How does a small helical protein grip a surface rich in arginine? The site here, on a pyridoxamine 5'-phosphate oxidase family protein, is a helix flanked by loops and strands. Its arginines offer charged tips and long, partly greasy stems, with small alanines and exposed backbone between them, so a binder has to fit both charge and shape. Every structure here is modelled, and every effect on binding comes from calculation rather than experiment.

The target: MKETEAEVAELQALMDAVYPRSTEHLRSIITGQQQLSAAALVRILTGMRVLTVATVTATGEPRISAVDGHLLHARWVFTTAGSAAKARHLRARPAASVAYVDGERIGVFTHGTVEFLTPRHPDFAETEEYLVGHYGSSPSSWGPDIVYCRLEPTWMVGYGDERKLLPTAAR

The starting binder: SEDEEAVNQTFAEIALLSEAESSVVIDQLFAKIDPNSDLAKEALEDFIAYLKNKGFTDLEEKLKSQ

Computed backbone of the complex, before any changes:
Amino acid sequence: MKETEAEVAELQALMDAVYPRSTEHLRSIITGQQQLSAAALVRILTGMRVLTVATVTATGEPRISAVDGHLLHARWVFTTAGSAAKARHLRARPAASVAYVDGERIGVFTHGTVEFLTPRHPDFAETEEYLVGHYGSSPSSWGPDIVYCRLEPTWMVGYGDERKLLPTAAR
Amino acid sequence: SEDEEAVNQTFAEIALLSEAESSVVIDQLFAKIDPNSDLAKEALEDFIAYLKNKGFTDLEEKLKSQ
Repeated sequence: MKETEAEVAELQALMDAVYPRSTEHLRSIITGQQQLSAAALVRILTGMRVLTVATVTATGEPRISAVDGHLLHARWVFTTAGSAAKARHLRARPAASVAYVDGERIGVFTHGTVEFLTPRHPDFAETEEYLVGHYGSSPSSWGPDIVYCRLEPTWMVGYGDERKLLPTAAR
Repeated sequence: SEDEEAVNQTFAEIALLSEAESSVVIDQLFAKIDPNSDLAKEALEDFIAYLKNKGFTDLEEKLKSQ
């Protein structure tokens, strides 16, 4: 899915508000990775990415699990079984974080809150159409109770080397 | 565990149920598991939080009184 210019600008503004300038310079020197722009991220993160999802228990304990993440309209979307522990955690406490990390090549970290996209949600049909296009079938058909989750970001950063991450036609 | 799976399944069910229907299945769950277990205590807190989010106020208050 292609983000609009307005969506990219909104994501860039969010990212600018969270990057500390002095730590960005030091991290660039130490790691060789640079802060990725919102425009770079929406291009790099086209297609499915396996995310680690962090959720919180009743006693404040972190839990992690893996999901298929899709960056759509500058927001992470994933599905899970409604009977999964992560679905229970998110229904009770919608605060969540996700990470996409590929070794030293890229790290993308997002904090926010999860919204469940029910069939009545105005964005459900477009989201399901995208997922059908990717998987060849609707995730709703994979089990008796598949839920669609969208992470609304309040915090996002990405680090990597844009030139290596946006391959030429030869890749 | 079987008890954790039962808790998670009950959560999946109540996502689609009315307040009255949710009360029934939650009562059935707590009749099956050890009410003094750490799992039961955590499940109760999770149900209370979720019922509040859904606006199932009468059931939320019922569970808080237990």

At the outset, the binder's helix 1 and helix 3 meet around target R88. Each step changes one binder residue and is compared with the working design, the best so far.

Q: What does N53I do in helix 3?

A: Predicted binding is reduced. N53 hydrogen bonds to the backbone of target R91 and A92, which an isoleucine side chain cannot do. That may be why the variant has no reliable placement on the target. N53 stays.

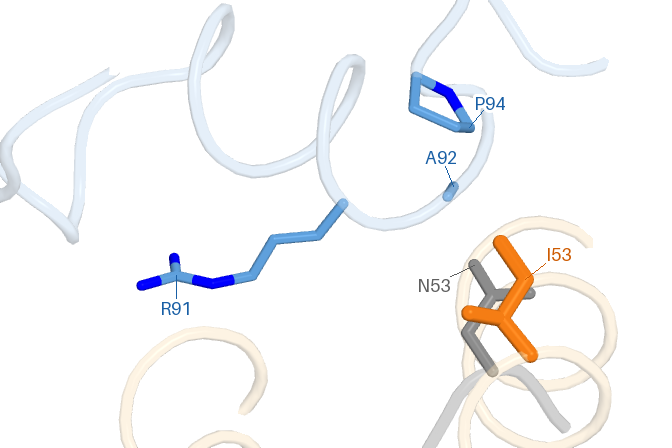
N53I near target R91, A92 and P94, with the old side chain gray, the new one orange and target residues blue. In every panel, a dashed line is a polar contact in that particular model; the text follows the consensus of the predictions, so the two can differ.

Q: How about A49K, one turn earlier?

A: Predicted affinity is far lower. A49 rests against target A92, and with lysine the model cannot dock the binder convincingly. A long, positive side chain probably fits badly so close to the target's arginines. Alanine remains.

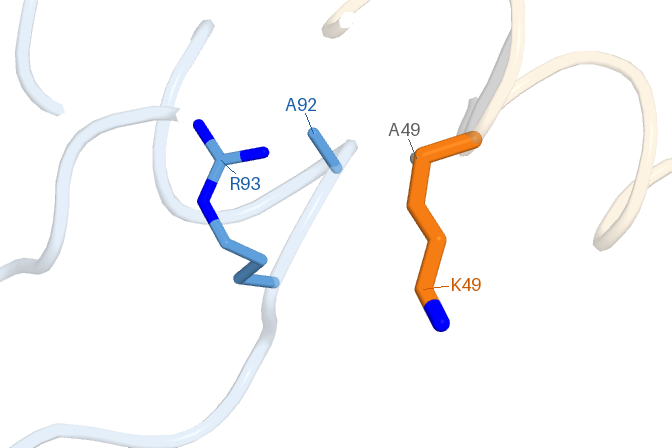
A49K with target A92 and R93.

Q: What happens with F11M in helix 1?

A: This is a better predicted binder. F11 lies against target R88, while methionine reaches R91 as well, although N53 loses its hydrogen bond to target A92. A flexible, nonpolar chain may follow the arginine stems better than a rigid ring. F11M enters the working design.

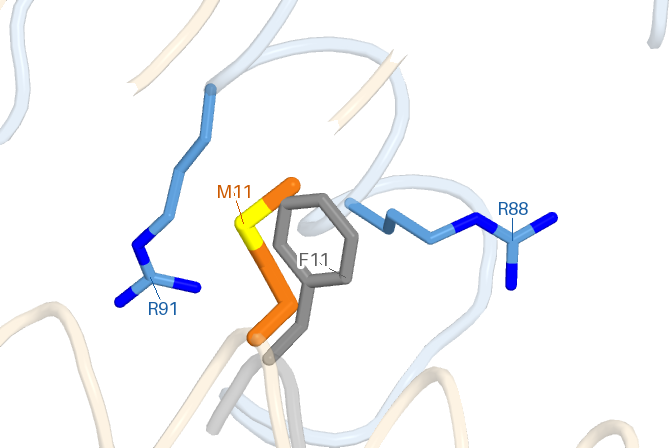
F11M with target R88 and R91.

Q: Does S65A, in helix 4, matter?

A: Predicted binding is sharply reduced, so S65 stays. Neither residue holds a lasting contact with the target. Elsewhere, binder V7 leaves target R88, binder A43 meets it, L16 touches target T118, and N53 regains its bond to target A92. These shifts do not clearly explain the loss.

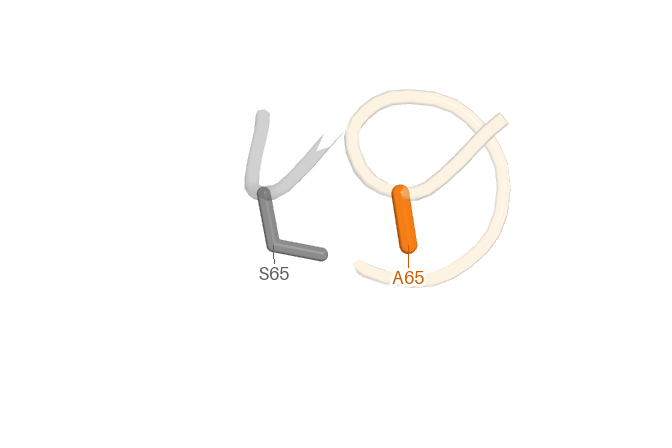
S65A, with no target residue near enough to draw.

Q: What comes of E45Q in helix 3?

A: It is expected to reduce affinity greatly, and is dropped. Glutamate and glutamine both touch target A58, while V7, A43 and N53 shift as in the previous step. Removing a negative charge near arginines could be costly, but the contacts do not establish that.

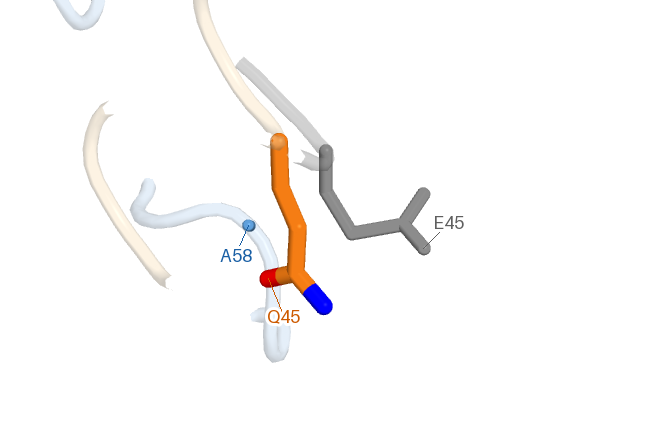
E45Q with target A58.

Q: And K32S, in helix 2?

A: The variant is a much poorer predicted binder. Neither side chain engages the target consistently. The shifts seen with S65A recur, and binder E42 also loses a salt bridge to target R88, so the effect may be indirect. K32 is retained.

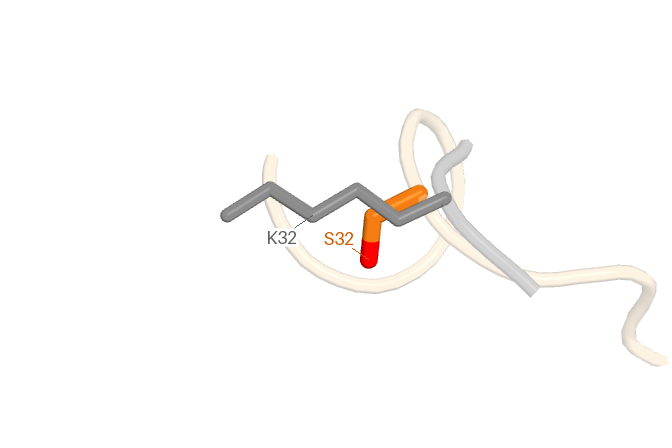
K32S, with the old binder laid onto the new pose and no target residue close enough to show.

Q: What about V25A, in the same helix?

A: Predicted affinity is lower. This position also makes no regular contact with the target, yet the interface rearranges as it does with K32S. Valine may help support the binder's fold, and it stays.

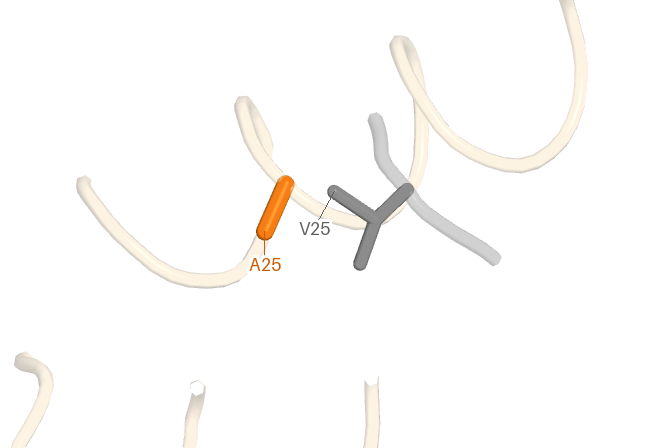
V25A, with no target residue within drawing range.

Q: How does M11W fare?

A: Predicted binding is greatly reduced. Methionine's fit along target R88 and R91 gives way to an uncertain binding arrangement. Since phenylalanine is accommodated here, the likely trouble is tryptophan's extra bulk. M11 stays.

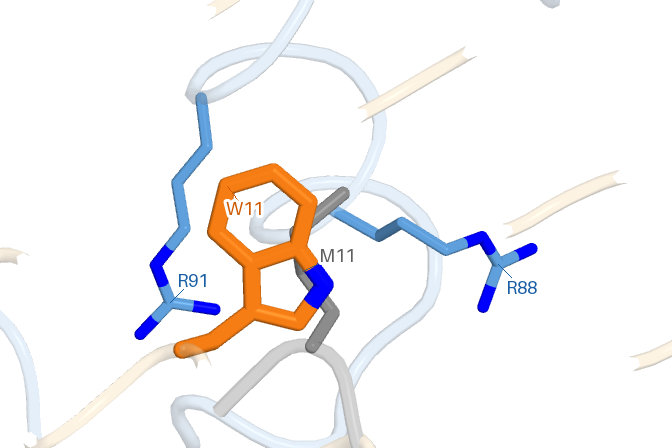
M11W with target R88 and R91.

Q: And M11G, at the other extreme of size?

A: Predicted affinity is much lower, and the model finds no dependable complex. Glycine offers no side chain to target R88 and R91, and tends to loosen helices. Together, the variants suggest that position 11 needs a medium-sized nonpolar residue, so methionine is kept.

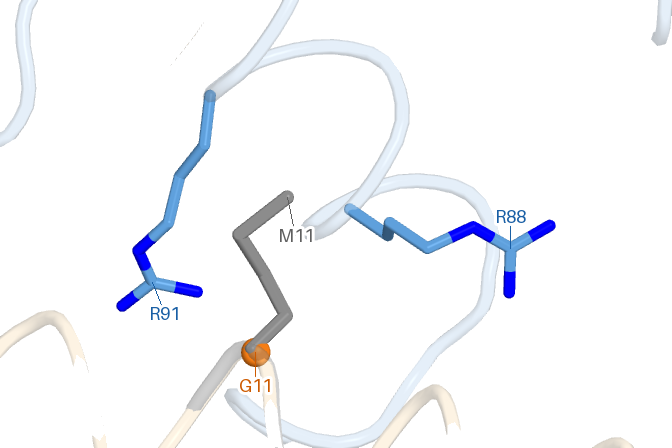
M11G laid onto the earlier design's pose, with target R88 and R91.

Q: What does E45Y bring?

A: It makes a far poorer predicted binder and is set aside. Tyrosine touches target A58 as glutamate does, but binder V7 and E42 let go of target R88. New contacts from L16, A43 and N53 apparently do not compensate.

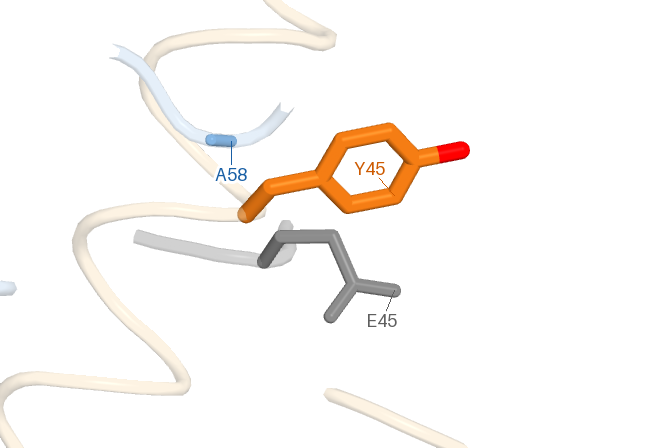
E45Y with target A58.

Q: What follows from E42W, a turn away?

A: A large reduction in affinity is expected. E42 forms a salt bridge with target R88, whereas the tryptophan variant cannot be placed with confidence. Lost charge, added bulk or both could be responsible. E42 remains.

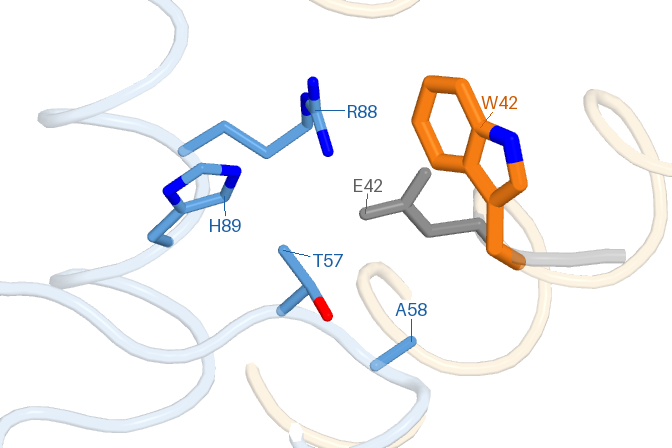
E42W with target T57, A58, R88 and H89.

Q: What is the effect of A12Q in helix 1?

A: Predicted binding is strongly reduced. A12 nestles against target G82 and S83, and glutamine leaves the binder's position unresolved. There is probably too little room beside this loop for a long side chain, so alanine stays.

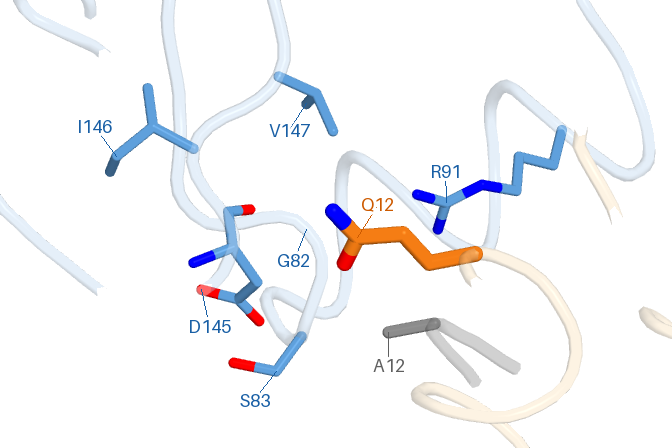
A12Q with target G82, S83, R91, D145 and V147.

Q: How about L16Y, further along that helix?

A: Predicted binding is improved. Leucine has no persistent partner, but tyrosine lies against target D145 and hydrogen bonds to it. Its reach and hydroxyl group plausibly add an anchor at the edge of the site. N53 also recovers its bond to target A92. L16Y joins F11M in the working design.

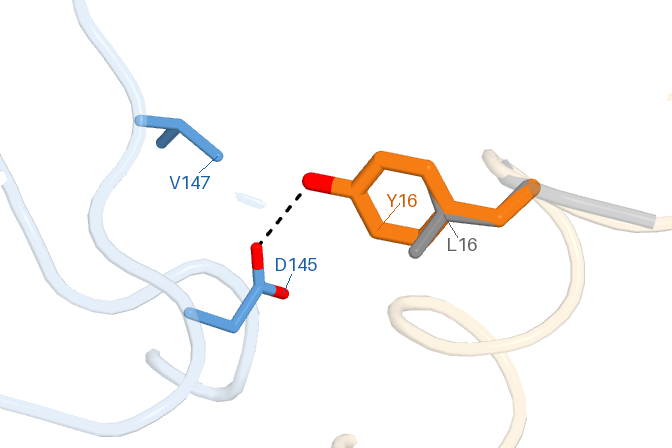
L16Y with target D145 and V147.

Q: On this background, what does E45M do?

A: Predicted affinity is far lower, so E45 stays. Methionine keeps the contact with target A58, but helix 1 shifts. Y16 gives up its hydrogen bond to target D145 and touches target T118 and P119, while V7 leaves target R88 and A12 leaves target S83. A new bond from N8 to the backbone of target S83 seems not to repay those losses.

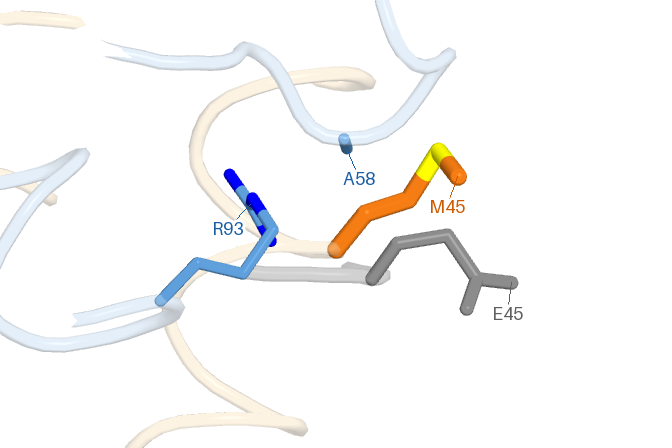
E45M with target A58 and R93.

Q: What happens with A12S?

A: Predicted binding is essentially unchanged. Serine sits against target G82 and S83 as alanine does, and binder Y50 gains a hydrogen bond to target R91. Set beside A12Q, this suggests that size matters more than polarity here. The working design keeps A12.

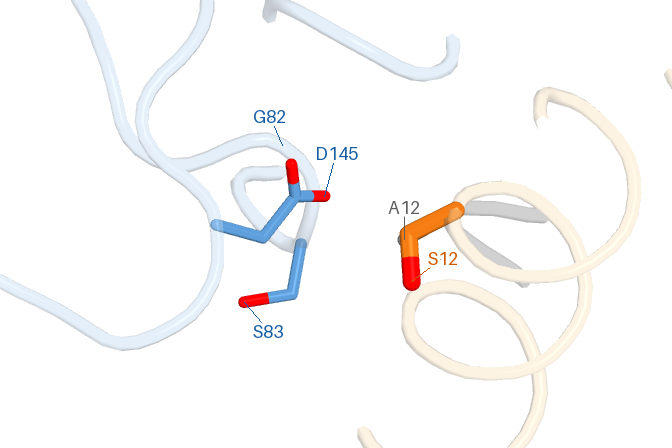
A12S with target G82, S83 and D145.

Q: What does E45Q do now that Y16 is present?

A: Predicted affinity is about the same, and E45 is retained. Where glutamate rests on target A58, glutamine only grazes target A58 and R93. The same change fared far worse before L16Y, so the added anchor may make this charge dispensable.

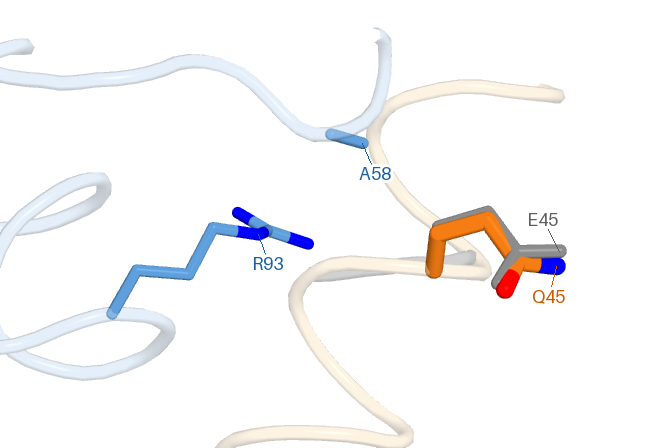
E45Q with target A58 and R93.

Q: And E42Q?

A: Predicted binding holds roughly level. The salt bridge to target R88 disappears, and glutamine settles against target A58 and T59. The charge is thus optional in this design, hinting that bulk hurt E42W, though that change was made without Y16. E42 stays.

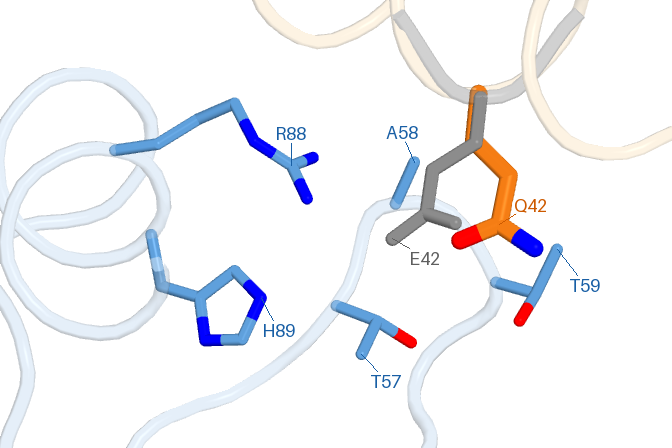
E42Q with target T57, A58, T59, R88 and H89.

The best design overall carries F11M+L16Y. It is a far better predicted binder than the start, with a confidently modelled interface.

Its sequence: SEDEEAVNQTMAEIAYLSEAESSVVIDQLFAKIDPNSDLAKEALEDFIAYLKNKGFTDLEEKLKSQ

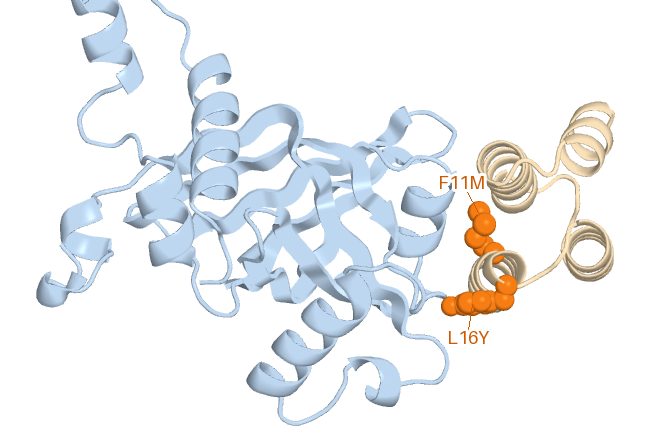
The final complex, with the target pale blue, the binder pale orange and the side chains that differ from the start as orange spheres.

So what does this target want? The predictions favor a binder that surrounds target R88 with both charge and nonpolar surface. Binder E4, E42 and D46 form salt bridges to it, N8 hydrogen bonds to it, and V7 and M11 lie alongside. D46 also pairs with target R93, and Y50 rests against target R91. Of these, only positions 11 and 42 were varied.

They favor flexible methionine at binder position 11, spanning target R88 and R91, and tyrosine at 16, bonding to target D145. Small residues suit the close approaches: alanine or serine at 12, and alanine at 49. Asparagine at 53 supplies hydrogen bonds to the target backbone. Positions 42 and 45 suit glutamate, and each accepts glutamine when Y16 is present.

The predictions argue against tryptophan at 11 or 42, glycine at 11, glutamine at 12, tyrosine or methionine at 45, lysine at 49 and isoleucine at 53. They also favor keeping binder V25, K32 and S65, since changes away from the interface can still lower predicted affinity.